Designing a nanobody against an anti-sigma factor antagonist

How does a binder cover a greasy patch while satisfying the polar and charged groups around it? That is the problem posed by this mostly helical site on an anti-sigma factor antagonist from Steroidobacteraceae. All structures and binding effects here are computed predictions, not laboratory measurements.

Target: MEPKDYTMDLDQKLSMGELRVDGEMTIYRANEVAQTLFASVRAHAGDVKLDLSEVSEFDTAGLQLVLMARRIVEANGHRLDLVRPSQCVAEVLDLCNVALTTDPTQAAA

Starting nanobody: QVQLVESGGGLVQAGGSLRLSCAASGFTLGGNFMYWYRQAPGKEREWVAAILWRGGFTEYADSVKGRFTISRDNAKNTVYLQMNSLKPEDTAVYYCYVFLDGEYWGQGTQVTVSA

A model of the two together, with the target as the first chain:
Amino acid sequence: MEPKDYTMDLDQKLSMGELRVDGEMTIYRANEVAQTLFASVRAHAGDVKLDLSEVSEFDTAGLQLVLMARRIVEANGHRLDLVRPSQCVAEVLDLCNVALTTDPTQAAA
Amino acid sequence: QVQLVESGGGLVQAGGSLRLSCAASGFTLGGNFMYWYRQAPGKEREWVAAILWRGGFTEYADSVKGRFTISRDNAKNTVYLQMNSLKPEDTAVYYCYVFLDGEYWGQGTQVTVSA
């Protein structure tokens, strides 16, 4: 019942399966973020959009968390897309050549 | 250079157990996940288990949850997959995997579970 995100997010949640992570996604918070993020993606049925617009710090451990979340969603037959990356997130994604949407050519090698 | 070397595969009866190992070298372990994947004949490669190196957080595919356990040995830079209550459907080549600046796969180790 603590509602500001709730009124906006409810419409998007009903239509899109959207989740958001705020703050630091770094080696120092990796275990904490893993616990909450992975529980959230497992609770969603269907495709997930992960909003990274409020991520204030992001390192290679943050990238690993995003990629593991993607693996969890893909194991259920669905797609995890990254949306609205903040500048720090976008820089790491570019450096590591990680696509915002799942590459359909990434089948079993 | 990144190197992943799997071992411990073999032939086992249904209901049996095996322990796979993956020795990792050539990169800094820390904030990355280490993964086990498997590929059965004629099927696509599928994710099995993952462990976050720092802190040891684990995740499993639903098909193996409760039967398989992933673990690590920091001193040996080695990841393990303890496989219990094996079924013929677990027959596959098992691969160790890591994503760093790209994808890195081991050569794989064969697990065969006879009825």

Numbering is sequential along each chain, not by an antibody scheme. Initially, binder Phe33, Tyr35, Trp47 and Ala50 surround target Met68, while polar binder groups meet target Arg42, Gln64 and Arg71. Each step makes replacements in the template, the best design so far, and is judged against it.

Up, down, or flat: how does N32E/E103D affect binding?

Prediction: Up, and this becomes the template. Binder Glu32 rests against target Gln64 as asparagine did, while the shorter Asp103 gives up faint contact with target Arg71 and Gln106. These contacts do not explain the gain.

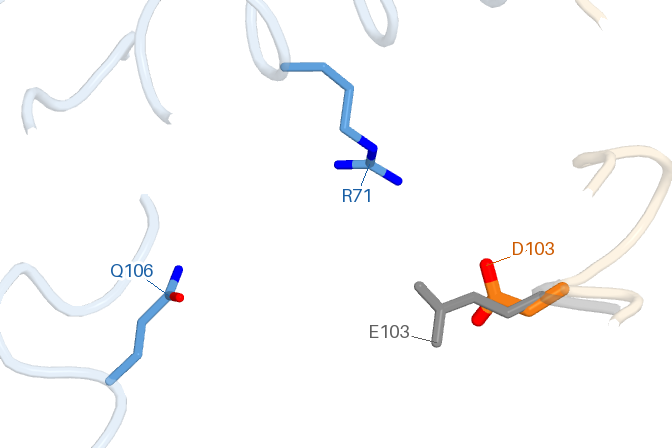
E103D near target Arg71 and Gln106, with the old side chain gray, the new one orange and target residues blue. These views use one predicted model apiece and draw its polar contacts as dashes; some don't hold up in repeat predictions, and the text doesn't count them.

Is there any binding benefit from G30P/F99Y?

Prediction: None; the pair is a large liability. Binder Pro30 settles against target Ile27, but Tyr99 loses phenylalanine's packing with target Leu63, Cys96 and Val98. Binder Phe33 also loses its backbone hydrogen bond to target Gln64, so rigid proline may be distorting that loop.

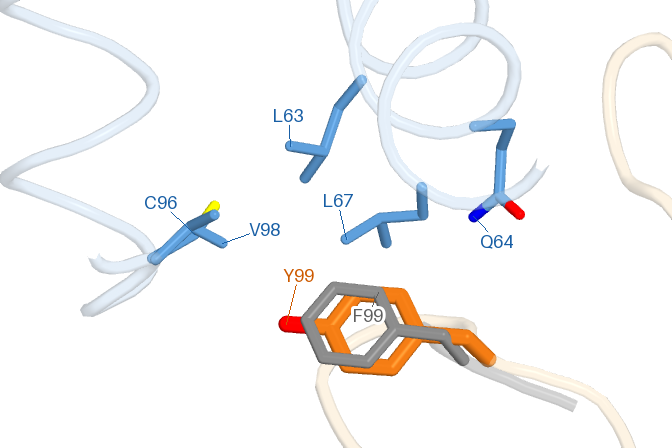
F99Y beside target Leu63, Gln64, Leu67, Cys96 and Val98.

Does G31L/L52P favour binding or disfavour it?

Prediction: Strongly disfavours it, and no reliable bound arrangement emerges. In the template, Gly31 skims the surface and Leu52 lies against target Ala30 and Asn31. Added bulk or proline's backbone constraint could be responsible.

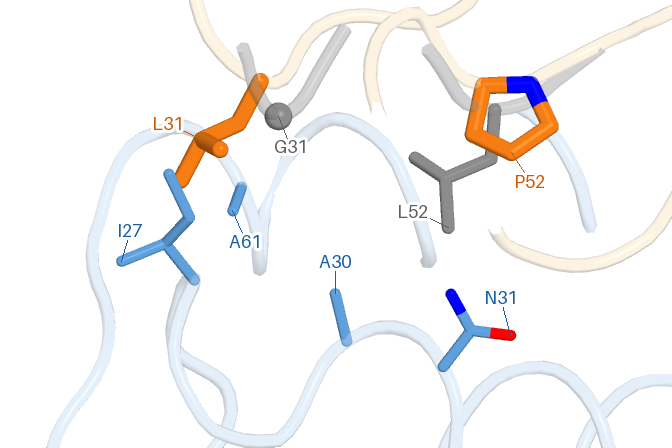
G31L/L52P overlaid on the template's pose, near target Ile27, Ala30, Asn31 and Ala61.

Does E32D/Y35F send binding up, send it down, or leave it flat?

Prediction: Far down. Binder Phe35 retains tyrosine's contacts with target Met68 and Arg71, while Asp32 scarcely reaches target Gln64. The shorter acid or the missing hydroxyl may matter, conservative as both replacements look.

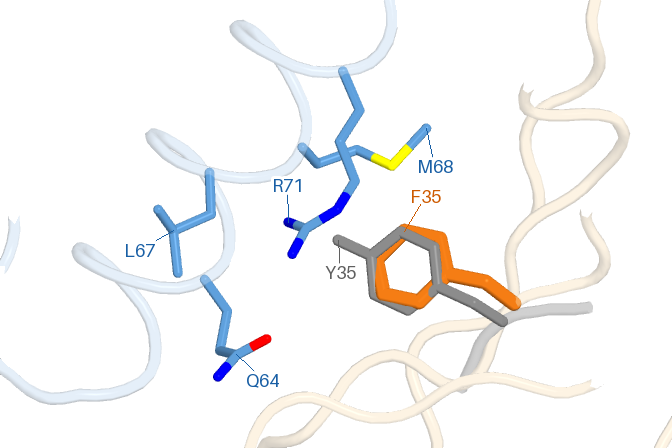
Y35F among target Gln64, Leu67, Met68 and Arg71.

Does binding gain anything from G31N/F57I/F99Y?

Prediction: No, it suffers badly. The template's Phe57 covers target Ala34, Gln35 and Phe38, and its Phe99 sits by target Leu67. With both altered, the nanobody cannot be placed confidently, so contacts offer no explanation.

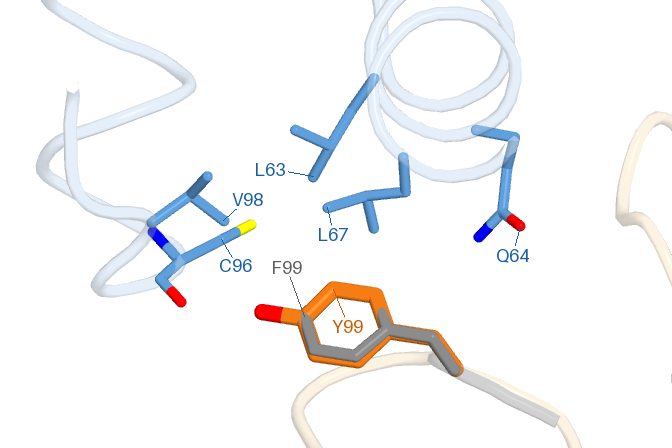
F99Y overlaid on the template's pose, near target Leu63, Leu67 and Val98.

Is binding favoured or disfavoured by Y35H/L52Q/F99I?

Prediction: Heavily disfavoured. The template uses these positions to touch target Met68, Ala30 and Leu67, respectively. Smaller or more polar side chains may cover them poorly, though the variant's placement is too uncertain to tell.

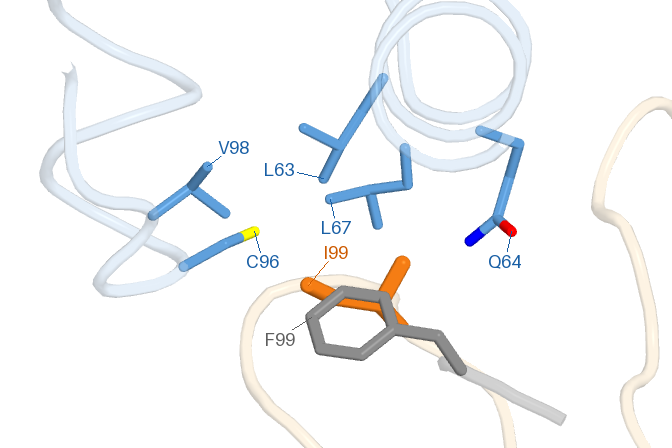
F99I with target Leu63, Leu67, Cys96 and Val98.

Up, down, or flat for binding with G31D/F33M/G55Q?

Prediction: Sharply down, despite new contacts. Binder Asp31 hydrogen-bonds to target Thr60, and Gln55 meets target Ala30. However, Met33 lacks phenylalanine's contact with target Leu65, and binder Glu32 leaves target Gln64. Gains at the rim may not repay looser central packing.

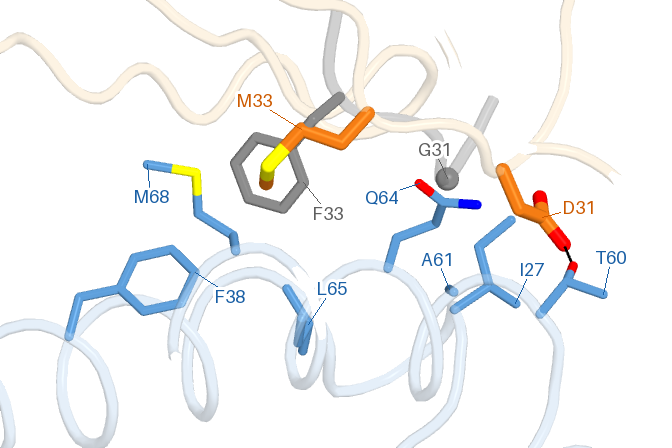
F33M/G31D near target Phe38, Thr60, Gln64, Leu65 and Met68.

Any binding benefit from G30A/G31K/F57Y?

Prediction: None; it is a serious liability, with no dependable model of the complex. Binder glycines that grazed target Ile27 acquire side chains, and the ring beside target Phe38 gains a hydroxyl. Crowding is possible but unproven.

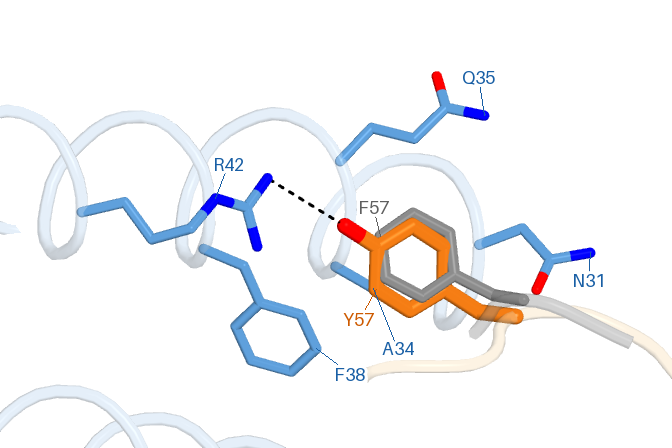
F57Y beside target Asn31, Ala34, Gln35, Phe38 and Arg42.

Does R54Y/G55K/F57R work for binding or against it?

Prediction: Strongly against it, leaving the binding geometry unresolved. The template's Arg54 touches target Ile27 and makes a backbone hydrogen bond to target Asn31. Moving positive charge to binder positions 55 and 57 may suit the nearby hydrophobic surface poorly.

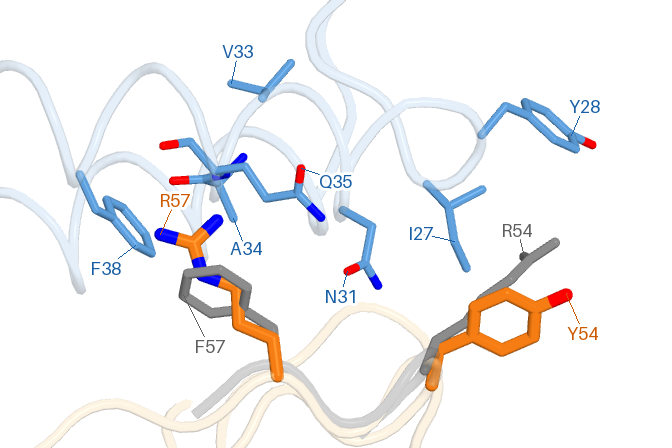
F57R/R54Y overlaid on the template's pose, near target Ile27, Asn31, Ala34 and Phe38.

With G30Y/G31N/F33Y, is binding up, down, or flat?

Prediction: Down by a wide margin. The template's Phe33 nestles among target Phe38, Leu65 and Met68, where a hydroxyl could be costly to bury. Without a trustworthy complex, the glycine replacements remain suspects too.

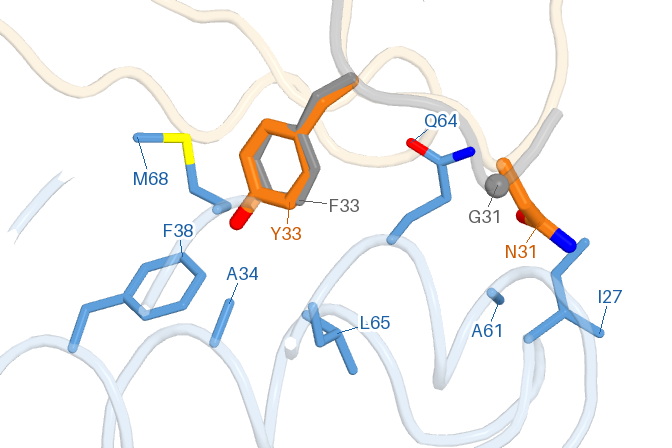
F33Y/G31N overlaid on the template's pose, near target Ile27, Phe38, Leu65 and Met68.

Does F57I/Y97N/F99Y bring any binding benefit?

Prediction: Yes, a computed benefit, and the template takes all three. Binder Tyr99 hydrogen-bonds to the backbone of target Cys96 and Asn97, a loop that binder Asp101 now also engages. Binder Asn97 loses tyrosine's hydrogen bond to target Arg71, but Asp103 forms a salt bridge there, perhaps using the freed space. Binder Ile57 shifts to target Asn31, and binder Asp62 loses its salt bridge to target Arg42. F57I/F99Y fared badly alongside G31N, so context seems to matter.

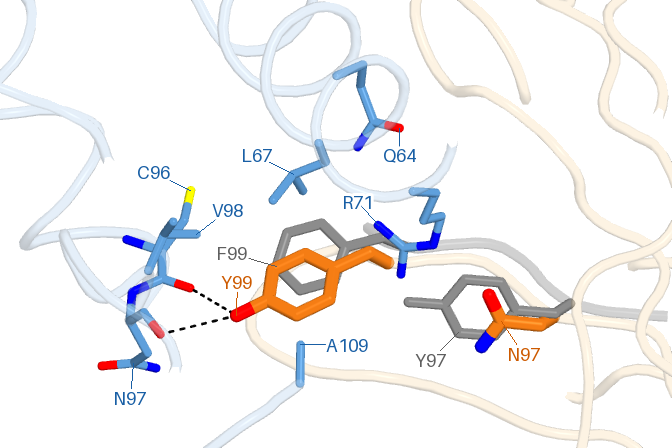
F99Y/Y97N with target Gln64, Arg71, Cys96, Asn97 and Val98.

Does G31N/R54I/G55L favour binding or disfavour it?

Prediction: Favours it, giving a new template. Where glycine only brushed the surface, binder Asn31 hydrogen-bonds to target Thr60 and rests on Ala61. Binder Ile54 keeps arginine's contact with target Ile27 and Leu55 joins it, plausibly forming a better hydrophobic cover. Binder Asn97 also gains a hydrogen bond to target Arg71. No single replacement can claim the credit.

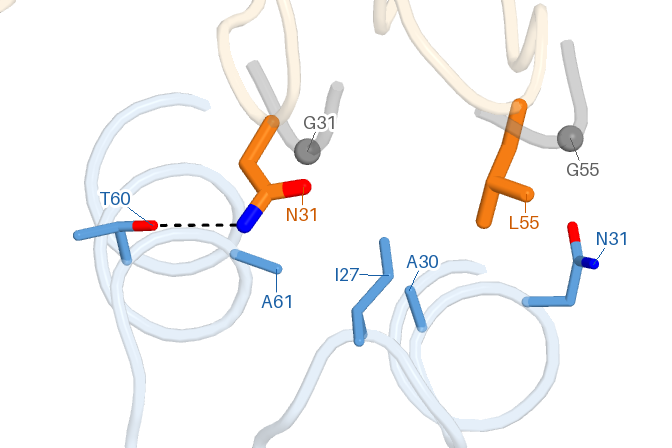
G31N/G55L near target Ile27, Thr60 and Ala61.

Up, down, or flat: where does Y35W/N97E take binding?

Prediction: About flat, so the template stays. Binder Glu97 turns the hydrogen bond with target Arg71 into a salt bridge, and Trp35 keeps tyrosine's partners. Gains may be offset by lost packing, including binder Phe33 against target Leu65 and binder Ala50 against target Met68.

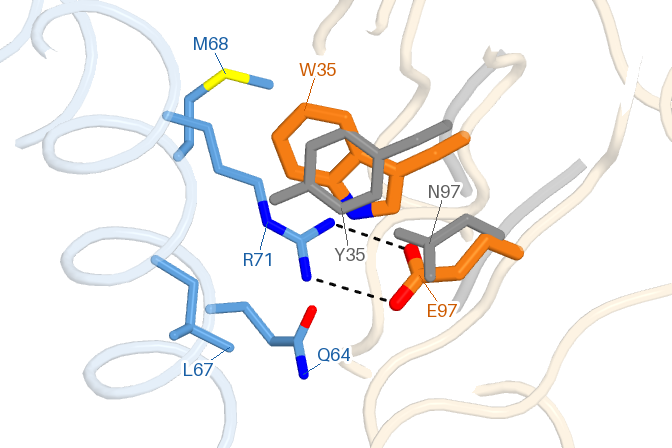
Y35W/N97E beside target Gln64, Leu67, Met68 and Arg71.

Is any binding benefit expected from I54V/E59D/D101P?

Prediction: None. It is a liability. Binder Val54 still touches target Ile27, and Asp59 keeps the salt bridge to target Arg42 but no longer reaches Phe38. Binder Pro101, lacking a backbone NH, trades the hydrogen bond to target Asn97 for contact with Cys96. Either loss could contribute.

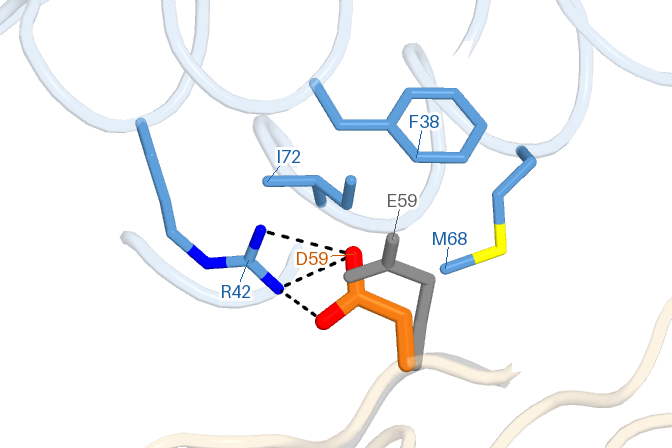
E59D among target Phe38, Arg42, Met68 and Ile72.

Does N31G/M34L/N97Y help binding or hinder it?

Prediction: Hinders it. Binder Gly31 surrenders the hydrogen bond to target Thr60. Binder Tyr97 still bonds to target Arg71, but Asp103 loses its salt bridge, consistent with the ring taking up its room. Neither residue at binder position 34 steadily touches the target.

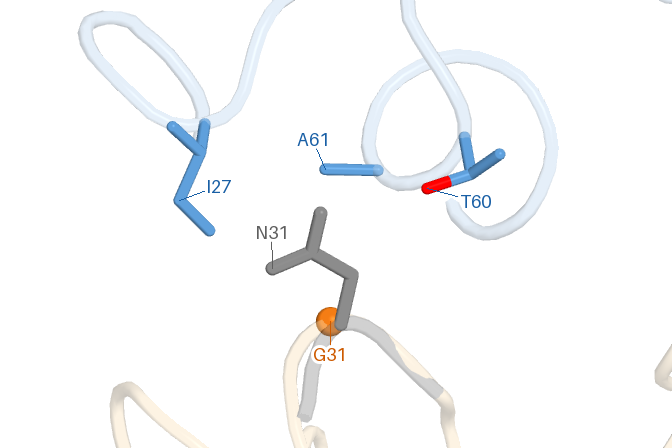
N31G near target Ile27, Thr60 and Ala61.

Is binding up, down, or flat after Y35W/E59L/Y99W?

Prediction: Steeply down. Binder Trp35 keeps the same partners, while Leu59 adds packing but forfeits the salt bridge to target Arg42. Binder Trp99 covers more hydrophobic residues, yet the hydrogen bonds from positions 99 and 101 to the target loop vanish. Extra packing apparently cannot replace these polar links.

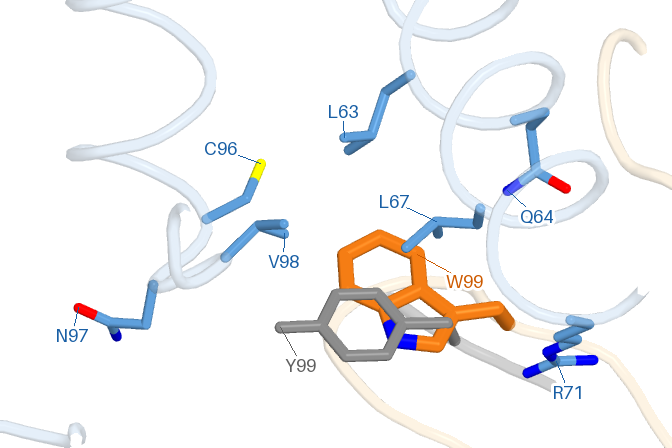
Y99W with target Leu63, Leu67, Cys96, Asn97 and Val98.

The best design overall carries G31N/N32E/R54I/G55L/F57I/Y97N/F99Y/E103D. It has a confidently modelled interface and is predicted to bind far better than the starting nanobody.

Final sequence: QVQLVESGGGLVQAGGSLRLSCAASGFTLGNEFMYWYRQAPGKEREWVAAILWILGITEYADSVKGRFTISRDNAKNTVYLQMNSLKPEDTAVYYCNVYLDGDYWGQGTQVTVSA

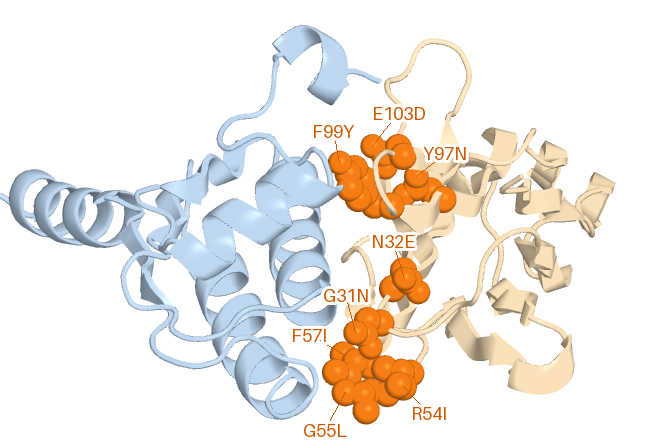
The final complex, with the target pale blue, the binder pale orange and side chains that differ from the start as orange spheres.

What, then, does this target want? The predictions favour an aromatic centre, with binder Phe33, Tyr35 and Trp47 around target Met68, and aliphatic side chains at binder positions 54, 55 and 57 along target Ile27, Asn31 and Ala34. Around these they favour matched polar partners: binder Asn31 for target Thr60, a long acid at binder position 59 for target Arg42, a compact binder Asn97 with Asp103 for target Arg71, and binder Tyr99 with the Asp101 backbone for the target loop at Cys96 and Asn97.

Because the replacements come in groups, the warnings are tentative. The predictions discourage replacing binder Gly30, Phe33 or Leu52, introducing proline into the binding loops, shortening Glu32 or Glu59, and trading polar links at the rim for hydrophobic bulk.